Target, a cytoplasmic protein from Actinomycetota: MIGDDNQEGLISNPDNASSPGNLREEEVPAWVGRTLVRLGHSNFRAGFSLSARDRSYARARGKATINRHAHEMLAKRVGPAHPLKDGKQTPYRGHPVFTAQHATGTCCRGCIQRWHHIPKGRPLTDREIDRLAALVMGWIERDLMHHPA

Starting design, a 92-residue minibinder: MTKKAKRRLKKLRAFEAEVLEGLEGMKHGFLDELERKYERIGKGVISLEEFREIKAAAEGFFESVLNKTHQAFKRAERRILEENAAEMARRR

Structure prediction before any mutation:
Amino acid sequence: MIGDDNQEGLISNPDNASSPGNLREEEVPAWVGRTLVRLGHSNFRAGFSLSARDRSYARARGKATINRHAHEMLAKRVGPAHPLKDGKQTPYRGHPVFTAQHATGTCCRGCIQRWHHIPKGRPLTDREIDRLAALVMGWIERDLMHHPA
Amino acid sequence: MTKKAKRRLKKLRAFEAEVLEGLEGMKHGFLDELERKYERIGKGVISLEEFREIKAAAEGFFESVLNKTHQAFKRAERRILEENAAEMARRR
């Protein structure tokens, strides 16, 4: 029996495969789409949509700017190991990213743990923030597409 | 929109935020406590599948309350906007 190499190539996880968090501006990873479908099964999460004001803001500022805001807000408000204002980490209004965070379960560490399986009690990593931001942006872009200007 | 409608919407949205934050906080607290009690007491007494059933029931309860509450706030918002539209039409 030849069990000398248990397929080490498969274990080394070749880097040619873009990781699910390696986004280009026009490619949304398939996992974002699958996650948005899963979130749609929650009537509560599915009940969020952008206001007309927030849609106008997002269109006026552009995708790159809103994506930067998503990274900043996630890092500041939910990134620390123990964010302040337990249960009140993300406002419900005031920026399209805030609404998207409630819609995607990225609004607090409890939601992030339950929906996205990232443990609370430690800081979010930069890669985790990138993933959550991609999901937030995917939700915003879908909302904008469903409500053309 | 009239100043009155703007003020009422601001208050409604602030109230909504407080209620939803409170409900979501209670959900997280309850589910965290449920997990702790399972780890401390329930393991060895109930199966993991039985615990998943108990947890799913709690999750369903909170999903229903959050959704119904959110929908009630949406209805209140719609009423304020409709009242404003009627007021604006009378002023023309």

The site combines an aromatic patch (target Phe44, Phe48 and Tyr92) with several basic residues, including Arg45, Arg93, Arg114 and Lys120. The binder meets it with two helices, the first running past Tyr92 and Cys111 and the second along the stretch from Ser42 to Phe48. All structures and binding outcomes here are computed predictions, not measurements. Each variant is compared with its parent, the best design up to that point.

The first variant carries Leu66Tyr in helix 2, where the leucine rests against target Phe44. In terms of predicted binding, this replacement is a large step backward from the parent. The model cannot place the variant reliably on the target. The likely reason is that the space beside Phe44 accommodates a leucine but not a longer, rigid ring.

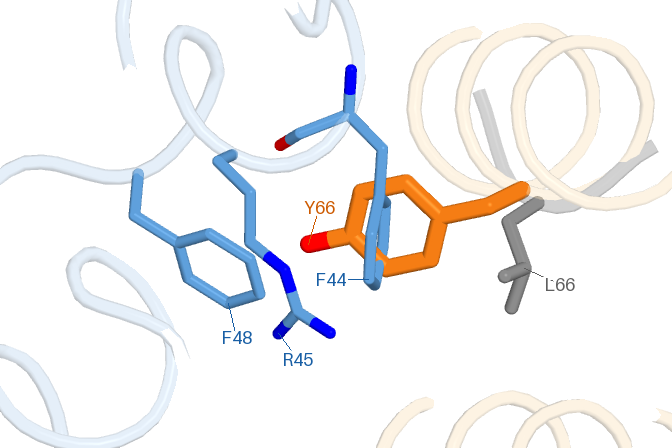
Binder Leu66Tyr, overlaid on the parent's pose, with the old side chain in gray, the new one in orange and target Phe44, Arg45 and Phe48 in blue. These views use one predicted model apiece and draw its polar contacts as dashes; only those that persist from model to model count as bonds in the text.

Asp32Ile replaces a helix 1 aspartate that forms a salt bridge with target Lys120. According to the structural model, it greatly decreases binding, and no dependable complex emerges. Isoleucine cannot pair with a lysine, so the loss of that charge interaction probably contributes.

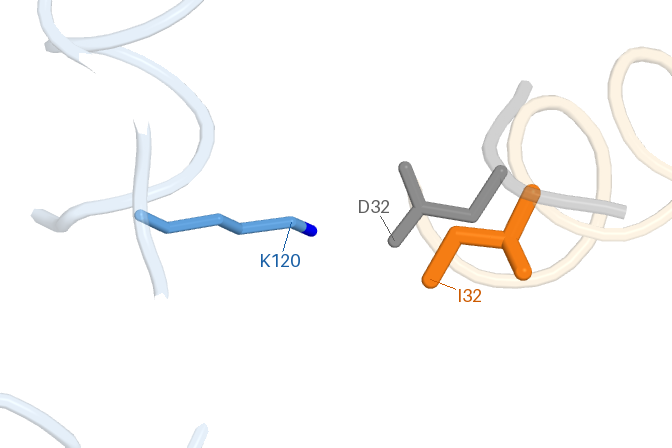
Binder Asp32Ile, overlaid on the parent's pose beside target Lys120.

His70Gln alters a helix 2 residue whose ring lies against target Phe44 and Phe48. Against the parent, this variant loses heavily on predicted affinity. Its position on the target is uncertain. Glutamine can still form hydrogen bonds, but it lacks the flat ring that presumably suits the two phenylalanines.

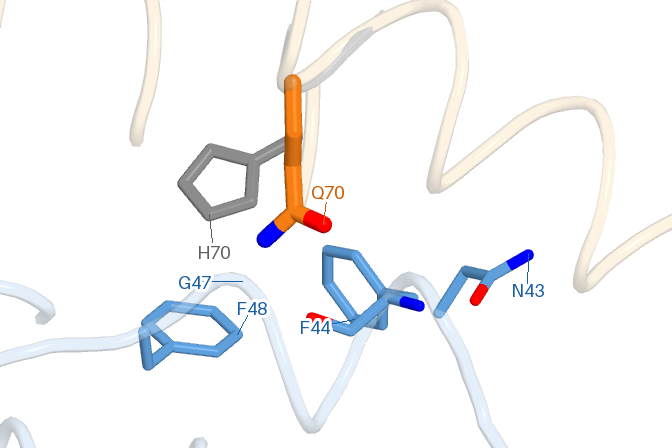
Binder His70Gln, overlaid on the parent's pose near target Asn43, Phe44, Gly47 and Phe48.

Leu31Glu puts an acid in helix 1 where the leucine leans on target Arg114. After this replacement, the predicted affinity is lower. Glu31 finds no lasting partner despite the nearby arginine, binder His28 loses contact with target Cys111, and binder Lys27 no longer sits near target Arg45. An opposite charge apparently needs the right geometry to be useful.

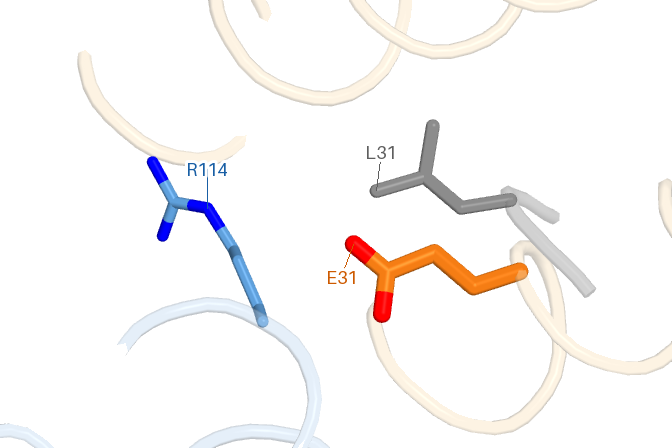
Binder Leu31Glu with target Arg114.

Leu20Phe enlarges a helix 1 side chain that touches both Phe44 and Tyr92 of the target. In the model, it appears to impair binding severely, leaving no well-defined bound arrangement. As at position 66, aromatic neighbours do not guarantee room for another ring, and crowding is a plausible cause.

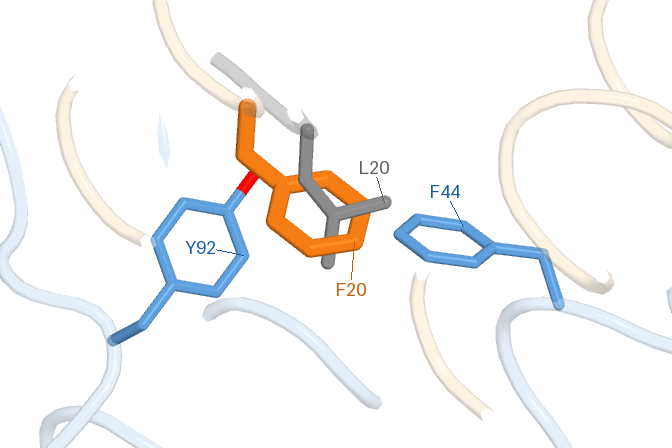
Binder Leu20Phe with target Phe44 and Tyr92.

Glu24Tyr replaces a helix 1 glutamate that pairs with target Arg45 and lies against Cys111. In terms of computed binding, it falls far behind the parent. No trustworthy docking geometry results. Tyrosine removes the charge and adds bulk at once, and either change could be responsible.

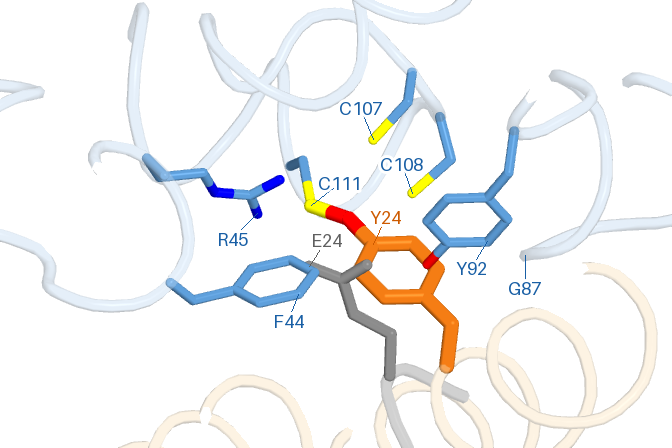
Binder Glu24Tyr among target residues including Phe44, Arg45, Tyr92 and Cys111.

Lys27Glu reverses the charge of a helix 1 lysine that sits close to target Arg45 and Arg114. According to the structural model, it increases binding. Glu27 forms a salt bridge with Arg114, which no longer touches binder Leu31 or lies near binder Lys55. Turning repulsion into attraction is the likely benefit. The gain also suggests that lost leucine packing alone does not explain the Leu31Glu result. Lys27Glu is carried forward.

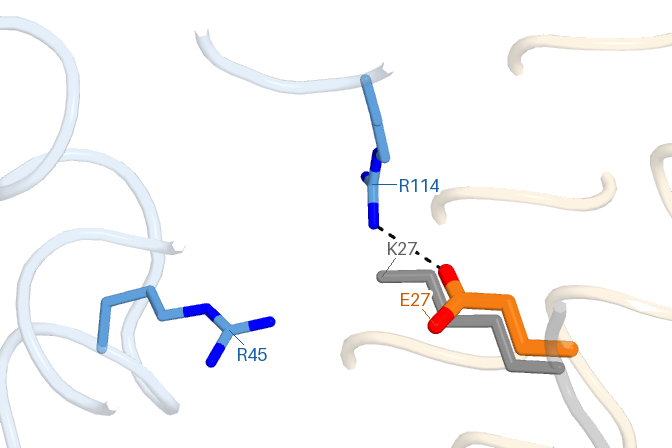
Binder Lys27Glu with target Arg45 and Arg114.

The next variant combines Asp32Glu and Glu63Gln. Asp32 pairs with target Lys120, while Glu63, in helix 2, touches target Ser42 and hydrogen-bonds to it and to the backbone of Asn43 and Phe44. Against the parent, the variant loses by a wide margin on predicted affinity. Glu32 keeps the salt bridge, but Gln63 only grazes target Ser42, Phe44, Arg114 and Trp115. The lost hydrogen bonds point to position 63, since a carboxylate offers two accepting oxygens and an amide one, although neither replacement is tested alone.

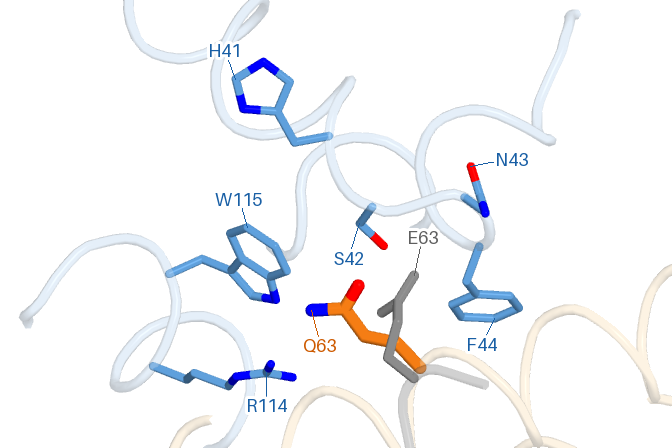
Binder Glu63Gln with target His41 through Phe44, Arg114 and Trp115.

His28Arg and Asn67Gln change one residue in each helix. In the parent, His28 nestles against target Cys108, Gly110 and Cys111, and Asn67 against Asn43 and Phe44. After the two replacements, the computed affinity is much lower. Gln67 keeps the same partners, whereas Arg28 retains only Cys108. Elsewhere, binder Glu24 gains contact with target Phe44, and binder Glu77 loses a salt bridge to target Arg93. A compact ring may fit the cysteine-rich surface better than a long cation, but a cost from Gln67 cannot be excluded.

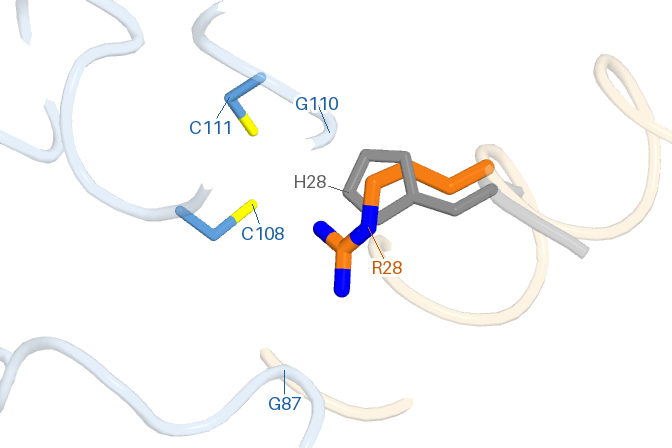
Binder His28Arg with target Gly87, Cys108, Gly110 and Cys111.

His70Phe changes the histidine that contacts target Phe44 and Phe48. In the prediction, it appears to improve binding. Phe70 keeps both partners and also reaches target Gly47, while binder Glu59 regains a salt bridge with target Arg114 seen in the starting design. A slightly larger, nonpolar ring probably covers this hydrophobic patch more fully, which agrees with the poor result for glutamine. His70Phe joins Lys27Glu in the parent.

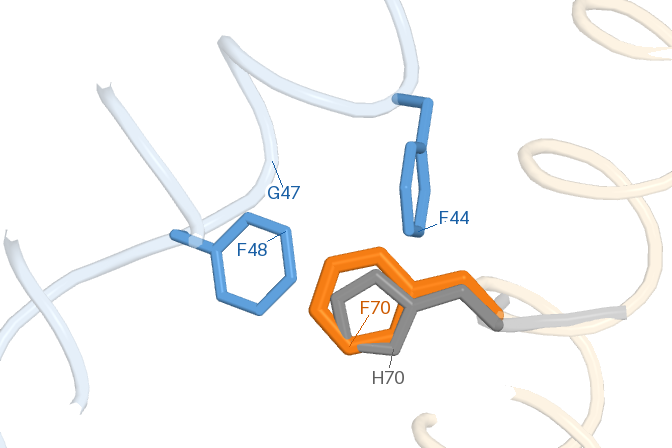
Binder His70Phe with target Phe44, Gly47 and Phe48.

Glu59Arg and Lys74Ser both lie in helix 2, where Glu59 touches and pairs with target Arg114 and Lys74 hydrogen-bonds to the backbone of target Gly47. In terms of predicted binding, the pair is a step backward. Arg59 still touches Arg114 but now opposes it in charge, Ser74 makes no stable contact, and binder Leu20 loses target Phe44. Both the repulsion and the missing hydrogen bond may contribute.

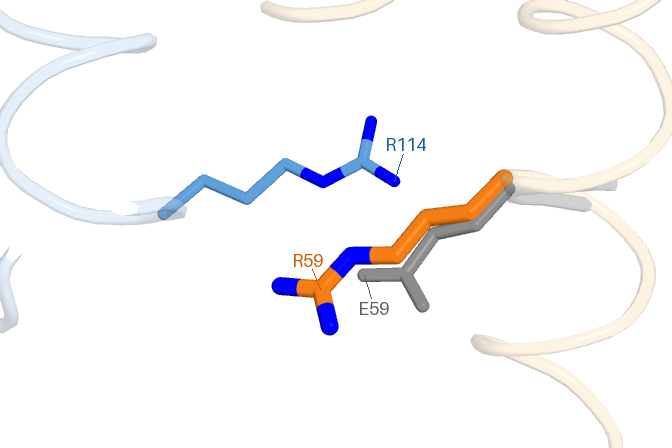
Binder Glu59Arg with target Arg114.

Arg13Gln comes together with Phe70Thr. Arg13, in helix 1, lies against the like-charged target Arg93, and Phe70 covers target Phe44, Gly47 and Phe48. According to the structural model, the combination sharply decreases binding. Gln13 still contacts Arg93, but Thr70 merely brushes Phe44. Binder His28 also loses target Cys108, and binder Asn67 loses Phe44. Uncovering the aromatic patch seems the likelier cause, though the two effects are not separated.

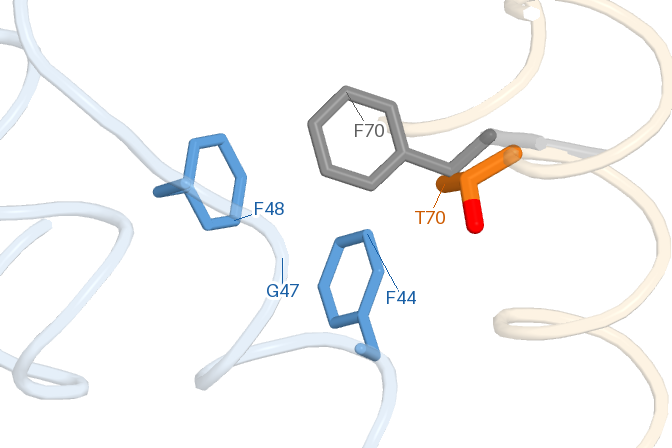
Binder Phe70Thr with target Phe44, Gly47 and Phe48.

Glu16Gln and Glu63Leu replace two acids. Glu16, in helix 1, forms a salt bridge with target Arg93, and Glu63 hydrogen-bonds to target Ser42 and the adjoining backbone. Against the parent, this variant loses heavily on expected affinity, and the model settles on no reliable complex. Leucine's side chain cannot accept hydrogen bonds and glutamine cannot form a salt bridge, so either could account for the loss.

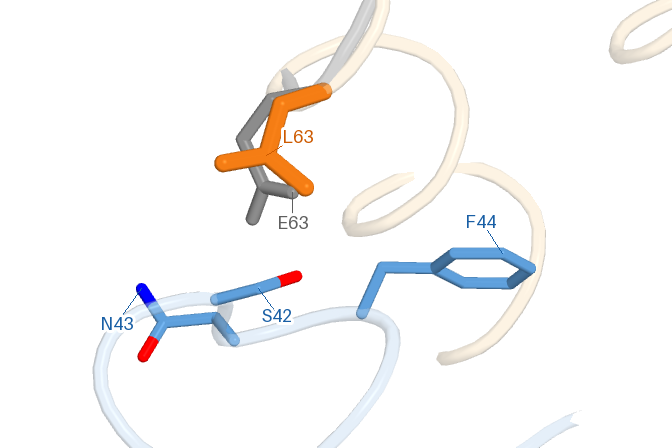
Binder Glu63Leu, overlaid on the parent's pose beside target Ser42, Asn43 and Phe44.

Phe70Asn is paired with Arg79Glu, changing the ring on the aromatic patch and a helix 2 arginine that has no persistent target contact. After these replacements, the predicted affinity is much lower. Asn70 touches only target Phe44, Glu79 remains without a target partner, and binder Leu20 loses its contact with Phe44. Reduced packing at position 70 is the more direct explanation, although the charge reversal could act indirectly.

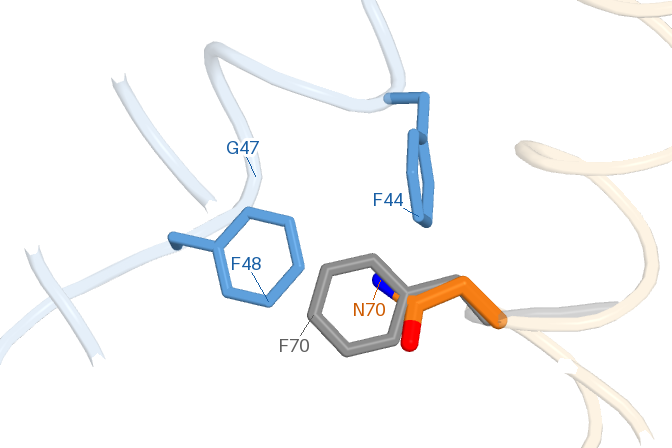
Binder Phe70Asn with target Phe44, Gly47 and Phe48.

Phe70Ser, on its own, puts a small polar residue in place of the ring that spans target Phe44, Gly47 and Phe48. In the model, it appears to impair binding. Ser70 keeps only Phe44, which supports the inference that the ring's coverage matters. The contacts do not explain why this loss is milder than that of the asparagine and threonine variants, each of which carries a second replacement.

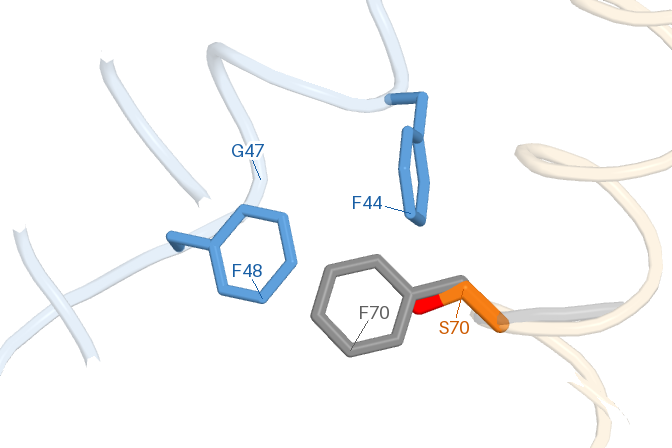
Binder Phe70Ser with target Phe44, Gly47 and Phe48.

Arg13Tyr and Glu63Asp change the arginine beside target Arg93 and the glutamate bonded to target Ser42, Asn43 and Phe44. In terms of predicted binding, the pair is an improvement over the parent. Tyr13 rests on Arg93 without the opposing positive charge, and Asp63 keeps the glutamate's hydrogen bonds with a shorter side chain. Relief of repulsion and a less flexible carboxylate are both plausible benefits, and neither can be credited alone. Both replacements are carried forward.

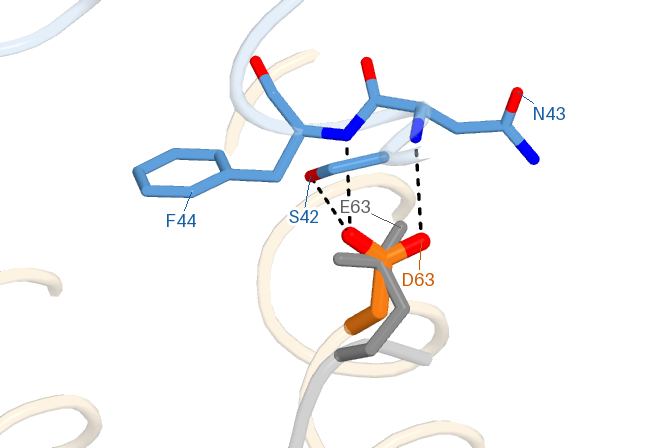
Binder Glu63Asp with target Ser42, Asn43 and Phe44.

Glu21Asp is combined with Glu59Asn. Glu21, in helix 1, lies against target Lys88 and Tyr92, and Glu59 pairs with target Arg114. According to the structural model, the combination leaves binding essentially unaffected. Asp21 keeps both partners and adds a hydrogen bond to Tyr92, while Asn59 loses the salt bridge and scarcely reaches Arg114. A gain may offset a loss, or both effects may be small. The parent is retained.

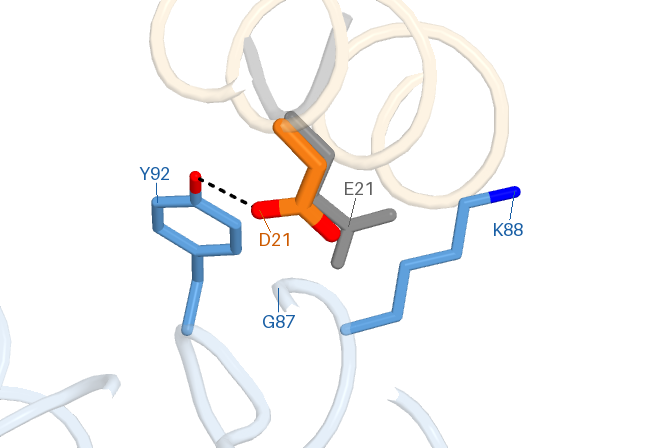
Binder Glu21Asp with target Gly87, Lys88 and Tyr92.

The best design overall carries Arg13Tyr, Lys27Glu, Glu63Asp and His70Phe. It is predicted to bind far better than the starting design, and its interface is modelled with confidence.

Its sequence is: MTKKAKRRLKKLYAFEAEVLEGLEGMEHGFLDELERKYERIGKGVISLEEFREIKAAAEGFFDSVLNKTFQAFKRAERRILEENAAEMARRR

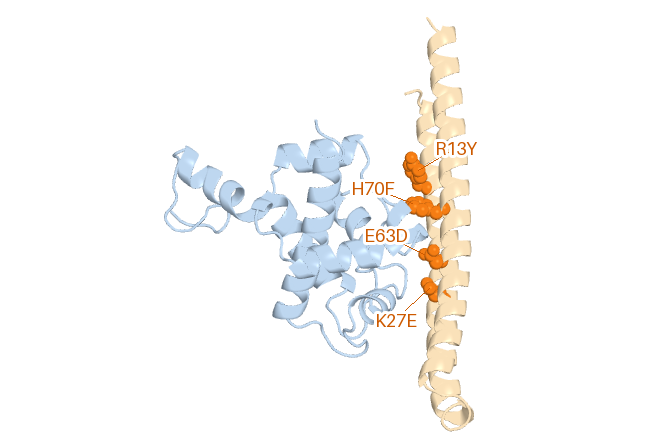
The whole final complex, with the target in pale blue, the binder in pale orange and the side chains that differ from the start as orange spheres.

The predictions favor a binder that covers the target's aromatic patch with closely fitted nonpolar side chains. This means leucine at binder positions 20 and 66, where the larger rings tried fare badly, and phenylalanine at position 70, where every variant without a ring loses ground. At position 63 they favor a carboxylate that accepts hydrogen bonds from target Ser42 and the neighbouring backbone, although this evidence comes from paired replacements. The same caution applies to keeping binder His28, Asn67 and Lys74, and to placing tyrosine at position 13.

Around this core, the predictions favor acids aimed at the target's basic residues: binder Glu24 at Arg45, Glu27 at Arg114, Asp32 at Lys120 and, less certainly, Glu16 at Arg93 and Glu59 at Arg114. The changes to avoid are positive charges facing the target's arginines, hydrophobic replacements for the paired acids, and an acid at position 31, where it finds no partner.